Side-chain changes in a nanobody against a YCII-related protein

The starting design is a nanobody of 122 residues that sits against a mostly helical patch of its target, a bacterial YCII-related domain-containing protein. All the structures here are computed, and every verdict on binding is a prediction from a modelled interface rather than a measurement.

Target sequence: MKKYIFITPEGNTTAPNGDEVENMQVIGIVEEVADENEALKKLLLENDWIFDTEFNIAEFICHEII

Starting design: QVQLVESGGGLVQPGGSLRLSCAASGFDFSDYFMTWVRQAPGKGPEWIADIEGGSPTIRDDSTKGRFTISRDNAKNTLYLQMTSLKPEDTALYYCTAISDEDERGPDYRYYRGPGTQVTVSS

Predicted structure:
């Protein structure tokens, strides 16, 4: 069984030099799943507040972690 | 209109059995990922069971061997058969439906019923 972190690049901030930079935000961590597809389902089913946000689920980035 | 309505909860003694039902309307749930999720007082939601393409899965080790998920596509109804119930099974049980109808956007459809209370107590 594996552990995953979900992050989103949605959101930007202005650096001191005036450039726009991305702010990566952590959505959540999911444990005890077999793969990324199960991880996403577990994330959504155990954190259904996500559906009340304007975050685009298609933009979520999934990384396996230790 | 999409609607999920759970039933079959109640007060039961330890070691007892219950069968929960989730009646779906407004969509053909054979096209959806159907699950049971429970939430005990003071705890977060737990994904405990799902059925995909007729293949049932029990996600929670503590209920493995005691709970069985099934569906009747002709009746648009999802079931959770619970046996050997324990006080720690006390929770609000609700069914959910998820579909991914558009891969390019936030078009995941998520539906959740109001839940049915299961209380296991002497």
């Amino acid at each position: 069984m594996k552990k995953y972190i979900f992050i989103t690049p949605e959101g930007n901030t202005t650096a001191p030099n005036g450039d726009e930079v991305e702010n990566m935000q952590v959505i959540g961590i999911v444990e005890e799943v077999a793969d990324e597809n199960e991880a996403l389902k577990k994330l959504l089913l155990e954190n259904d507040w996500i559906f009340d946000t304007e975050f685009n689920i298609a933009e979520f980035i999934c990384h396996e972690i230790i | 209109q999409v609607q999920l309505v759970e039933s079959g909860g109640g007060l039961v003694q330890p070691g007892g059995s219950l069968r929960l039902s989730c009646a779906a309307s407004g969509f053909d749930f054979s096209d959806y990922f159907m699950t049971w999720v429970r939430q005990a007082p003071g705890k977060g939601p737990e994904w405990i069971a799902d059925i995909e393409g007729g293949s049932p899965t029990i996600r929670d080790d503590s209920t493995k061997g005691r709970f069985t998920i099934s569906r009747d596509n002709a009746k648009n109804t999802l079931y959770l058969q619970m046996t050997s119930l324990k006080p720690e099974d006390t929770a609000l049980y609700y069914c959910t439906a998820i579909s991914d109808e558009d891969e390019r956007g936030p078009d995941y459809r998520y539906y959740r019923g109001p839940g049915t209370q299961v209380t296991v107590s002497s």

Numbering runs sequentially along each chain and follows no antibody scheme. The target's L45 lies at the centre, surrounded by the binder's T35, V37, W47, T96 and I98. Binder W47 also lies against target K41, K42 and E46, while binder Y108 and Y110 meet target F51. Around them, binder E52, R59 and R112 form salt bridges with target K41, E38 and D48, respectively. Each design is made from the best one so far, called the template, and compared with it.

Does R59K undermine what the template already does well? Yes, predicted binding falls steeply. In CDR2, R59 rests against the target's E38 and forms a salt bridge with it, whereas the lysine design cannot be placed reliably. Lysine keeps the positive charge, so arginine's longer reach or broad, flat tip may be what matters.

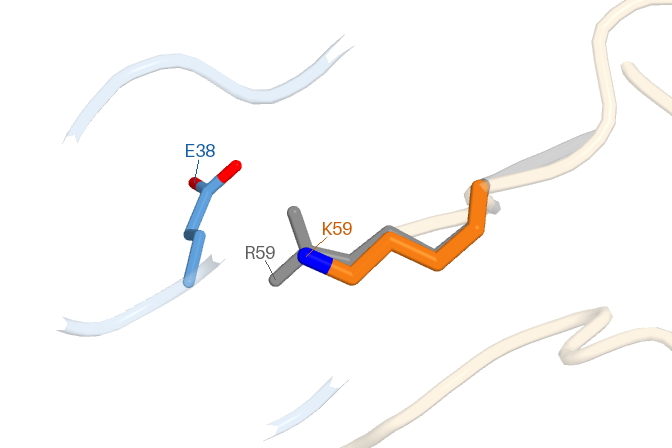
R59K is laid onto the template's pose near target E38, with the old side chain gray, the new one orange and the target's residue blue. Dashes in these pictures mark polar contacts in a single prediction; the text follows the consensus of the predictions, so the two can differ.

If F33W and T96I go into the binder together, is the complex more or less stable? It is predicted to be much less stable. F33 in CDR1 lies against the target's K41, and T96 in CDR3 against its L45. Both changes add bulk, but there is no dependable pose to inspect, and this design cannot divide the blame.

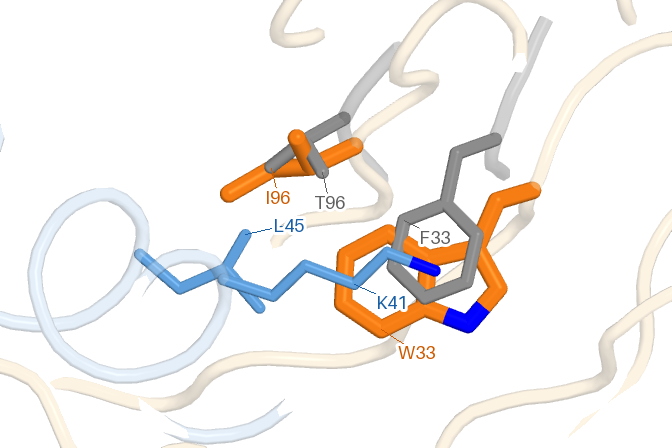
F33W and T96I are shown with target K41 and L45.

Should T96M be avoided? Yes, modelled binding drops sharply. The compact threonine touches the target's L45, and with methionine no convincing arrangement emerges. Although methionine often suits a leucine neighbour, it may be too long for this space.

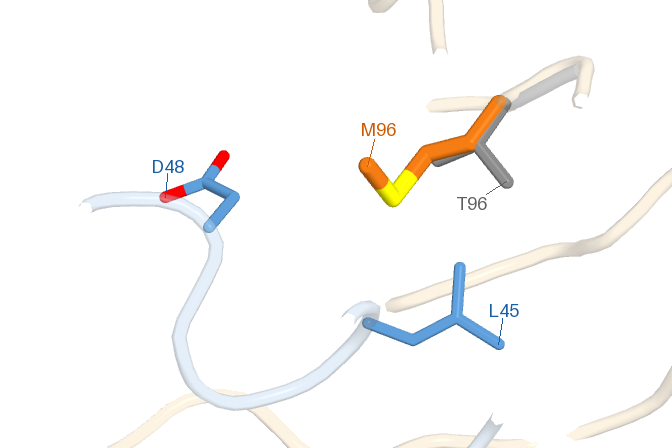
T96M is laid onto the template's pose beside target L45 and D48.

Would Y110F count as an affinity-maturing change? No, it erodes predicted affinity badly. Y110 in CDR3 lies against the target's D48 and F51 and hydrogen-bonds to D48. Phenylalanine lacks only the hydroxyl, yet the binder's placement becomes uncertain, suggesting that a bare ring is a poor partner for that aspartate.

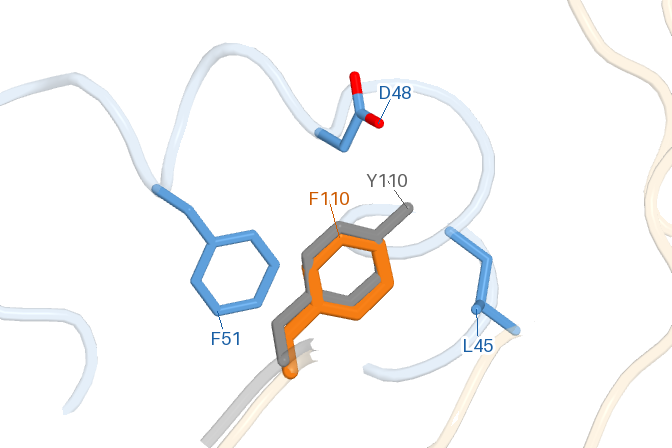
Y110F is laid onto the template's pose with target L45, D48 and F51.

After R59Q, does the binder hold the target more or less avidly? Far less avidly, by prediction. Glutamine can donate hydrogen bonds but cannot reproduce the salt bridge to the target's E38, and the design finds no reliable position. With lysine failing too, arginine's shape and charge seem to be needed together.

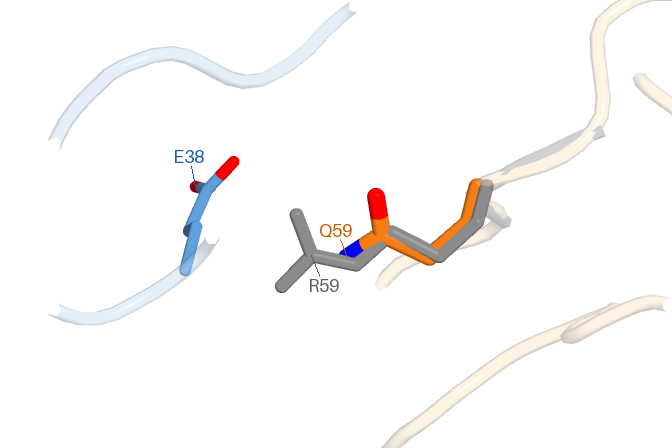
R59Q is laid onto the template's pose next to target E38.

Does Y110T undercut the template? Yes, predicted binding is weaker. Threonine has a hydroxyl, but is probably too short to reach the target's D48 and F51 as tyrosine does. Its pose is too uncertain to explain why it costs less than phenylalanine.

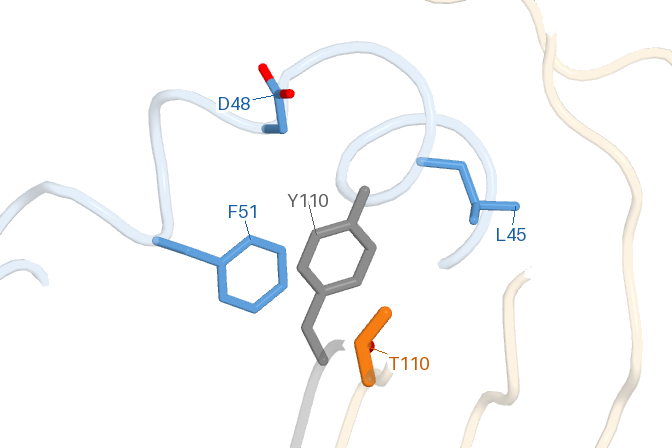
Y110T is shown with target L45, D48 and F51.

With T35F in the binder, would the complex be more or less stable? Far less stable, in the model. T35 in CDR1 is another small residue touching the target's L45. No trustworthy pose results with phenylalanine, whose ring may fill the room that the leucine needs.

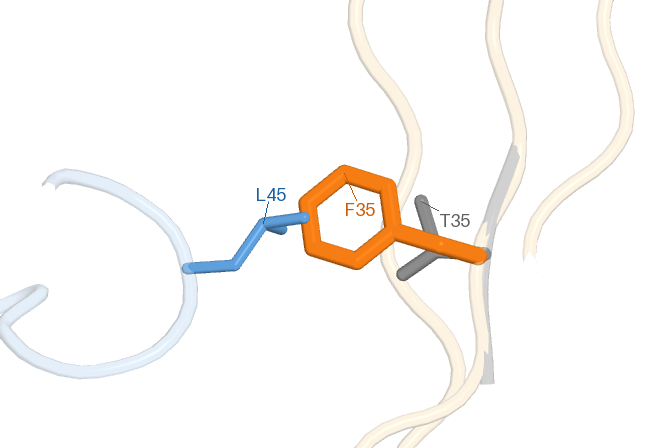
T35F is laid onto the template's pose beside target L45.

Should the pairing of P106I and Y110Q be avoided? Yes, computed binding drops. Binder position 106 in CDR3 only grazes the target's N56, whether as proline or isoleucine. Q110 still touches the target's F51 but loses both the hydrogen bond and the packing with D48. That loss is the likelier cause, though neither change is tested alone.

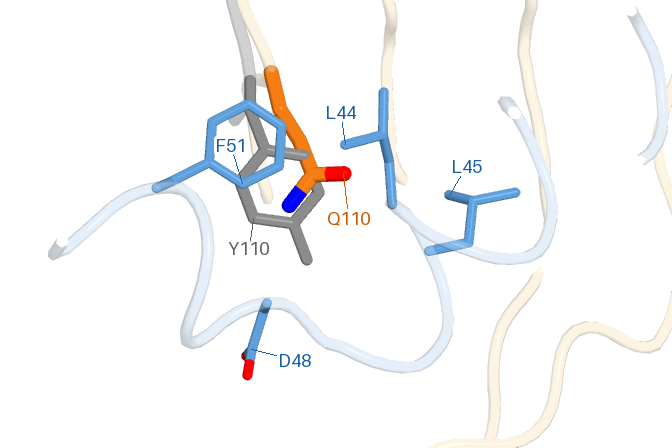
Y110Q is shown with target L44, L45, D48 and F51.

Is F33W on its own an affinity-maturing change? No, predicted affinity declines. Tryptophan keeps phenylalanine's contact with the target's K41 and also reaches L45, so the contacts do not explain the loss. Touching more of the target need not mean fitting it better. The earlier pairing with T96I fares worse still, which suggests that isoleucine does harm of its own.

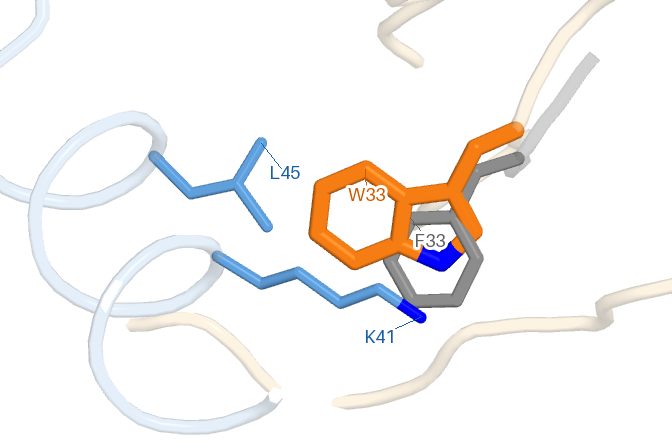
F33W is shown with target K41 and L45.

After E52Y, is the target bound more or less avidly? Much less avidly, the model suggests. E52 in CDR2 forms a salt bridge with the target's K41, and tyrosine replaces that charge with a large neutral ring. With no settled pose, lost charge and added bulk remain equally plausible reasons.

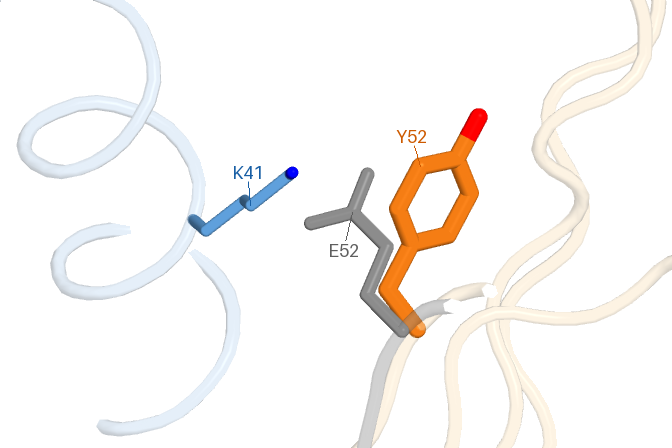
E52Y is laid onto the template's pose near target K41.

Do P56A and I98L together undermine what the template does well? No, they build on it, and predicted binding improves. Binder position 56 in CDR2 has no lasting contact with the target before or after. In CDR3, L98 lies against the target's L45 as isoleucine does, while binder V37 loses its contact with L45, and R59 keeps its salt bridge to target E38 but no longer packs there. Leucine's different branching may fit better, or removing proline may relax CDR2; the two cannot be separated. Both changes pass into the new template.

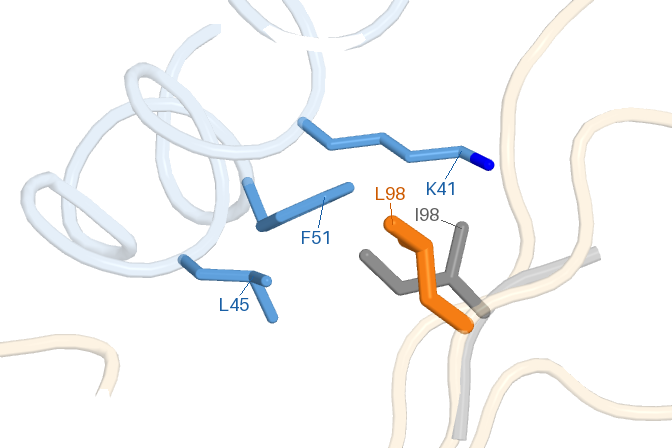
I98L is shown with target K41, L45 and F51.

If T96L goes into this template, is the complex more or less stable? It is expected to be far less stable. Where threonine touches the target's L45, leucine leaves the binder without a clear placement. Isoleucine, methionine and leucine all add bulk and remove a hydroxyl, so small size, polarity or both may matter here.

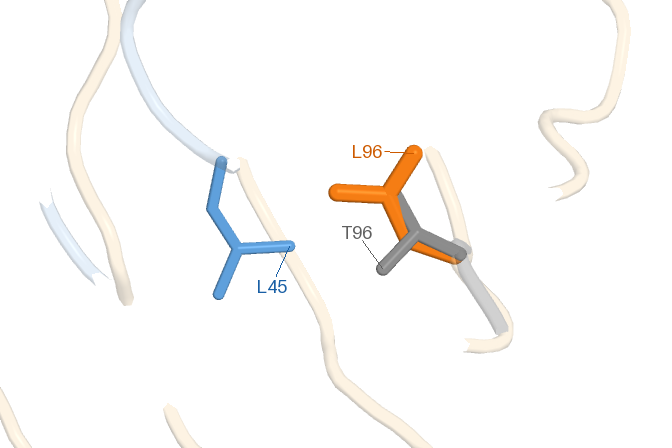
T96L is laid onto the template's pose beside target L45.

Should F29I be avoided? No, it boosts predicted binding. Neither residue at this CDR1 position stays in contact with the target. Elsewhere, binder R59 again packs against target E38, and binder E101 meets target N37. The benefit is presumably indirect, perhaps through the way the loops sit. I29 joins A56 and L98 in the template.

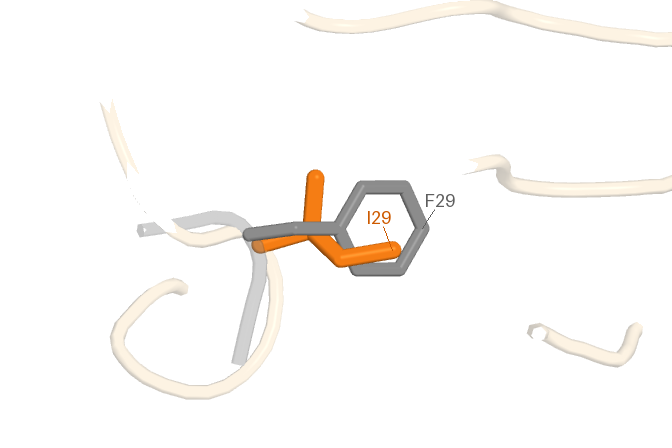
F29I is shown with no target residue near enough to be drawn.

Would Y108F be considered an affinity-maturing change? Yes, predicted affinity rises. In CDR3, tyrosine touches the target's L44, F51 and I57, whereas phenylalanine keeps only F51. Binder E103, however, now lies against target L40 and L44 and forms a salt bridge with K41. Binder R59, E101 and R104 give up packing against target E38, N37 and L40, respectively. Removing the hydroxyl seems to let the loop settle differently, in a trade that pays overall, and the template takes on F108.

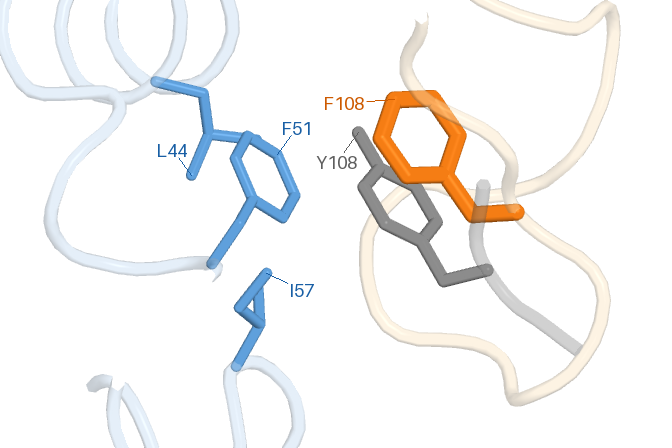
Y108F is shown with target L44, F51 and I57.

After Y110N, does the binder grip more or less avidly? Far less avidly, by prediction. Asparagine keeps the hydrogen bond to the target's D48 and the contact with F51, but no longer packs against D48. Binder F108 gains target L44, while W47 loses target E38, and E103 loses target L40 and its bridge to K41. The hydrogen bond alone appears insufficient: across the variants, this position seems to need ring and hydroxyl together.

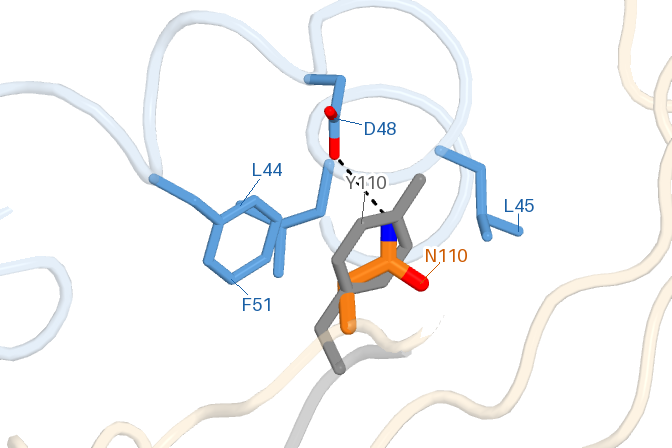
Y110N is shown with target L44, L45, D48 and F51.

Do R59H and L98Y undermine the template's strengths? Yes, modelled binding is much weaker. Histidine hardly reaches the target's E38, so the salt bridge disappears. Y98 touches the target's L44 and L45 and hydrogen-bonds to the L45 backbone. The other replacements of R59 make histidine a reasonable suspect, but tyrosine's own effect remains unknown.

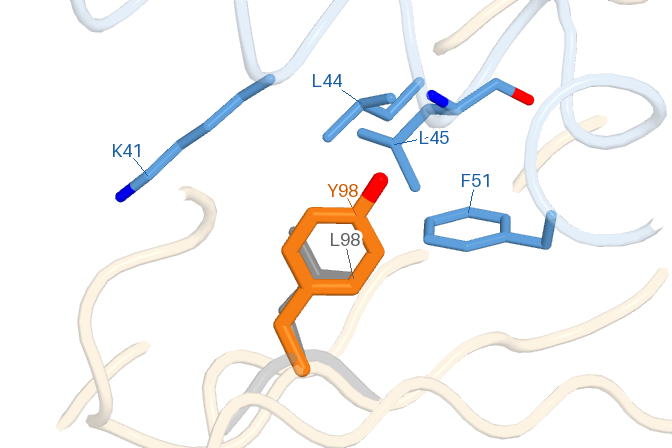
L98Y is shown with target K41, L44, L45 and F51.

Would L98D make the complex more or less stable? Much less stable, as computed. Aspartate exchanges leucine's contact with the target's L45 for a salt bridge with K41. Binder R104 and F108 gain contacts with target L40 and L44, but Y110 loses its hold on target D48. A new charge pair apparently cannot repay those losses, especially beside an oily leucine.

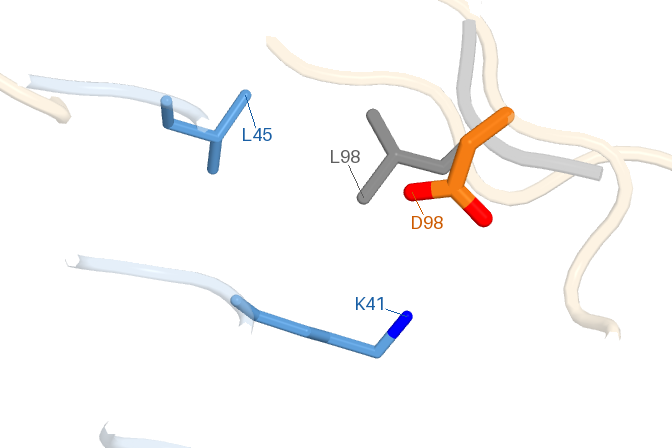
L98D is shown with target K41 and L45.

Is F33M a change to avoid? Yes, predicted binding drops a long way. Methionine still lies against the target's K41, and binder E103 adds packing there, so the contacts offer no clear cause. Since tryptophan also loses, a rigid ring of phenylalanine's size may best suit the lysine's hydrocarbon stem.

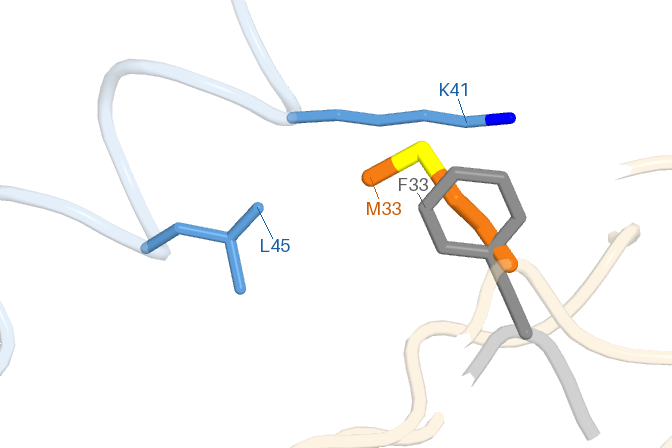
F33M is shown with target K41 and L45.

Does T35M mature affinity? No, it severely erodes the expected affinity. Threonine touches the target's L45, while the methionine design has no credible pose. A flexible chain fails here as a rigid ring does, which points to limited space or a need for threonine's hydroxyl.

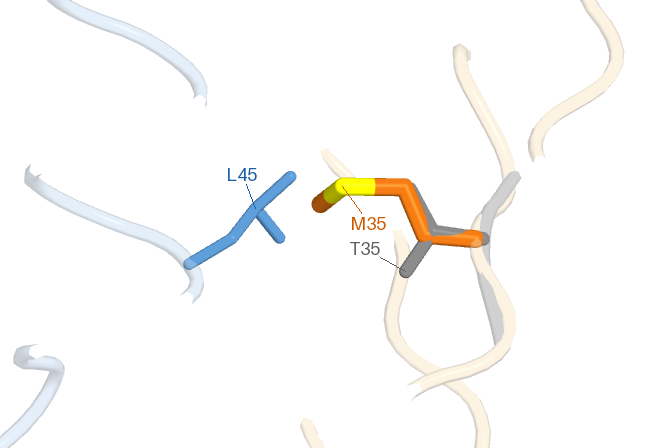
T35M is laid onto the template's pose beside target L45.

The best design overall carries F29I, P56A, I98L and Y108F. Its interface is modelled with confidence, and it is predicted to bind far better than the starting design.

Final design: QVQLVESGGGLVQPGGSLRLSCAASGFDISDYFMTWVRQAPGKGPEWIADIEGGSATIRDDSTKGRFTISRDNAKNTLYLQMTSLKPEDTALYYCTALSDEDERGPDFRYYRGPGTQVTVSS

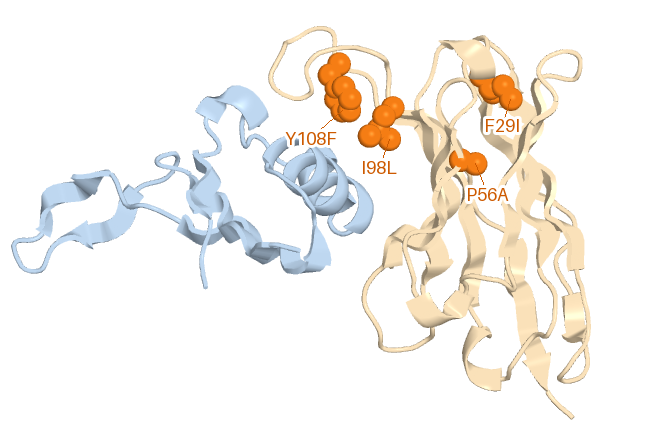
The whole final complex is shown with the target pale blue, the binder pale orange and the side chains that differ from the start as orange spheres.

What, then, does this target want from a binder? The predictions favor a close, uncharged surround for its L45, with small threonines at binder positions 35 and 96, leucine at 98, and W47 spanning the neighbouring helical surface. They favor phenylalanine at 33 against target K41, arginine at 59 against target E38, and tyrosine at 110 against target D48 and F51. Phenylalanine is preferred at 108, beside target F51, and isoleucine at 29, away from the interface. A56 and L98 are supported as an improvement only as a pair.

The final model also uses binder P45 against target E46, salt bridges from E103 and R112 to target K41 and D48, and hydrogen bonds from R104 to the backbone of target I57 and F60, though these binder positions, like W47, are never varied. The predictions argue against added bulk at 35 or 96, aspartate at 98, tyrosine at 52, and substitutes that keep only part of the chemistry of F33, R59 or Y110.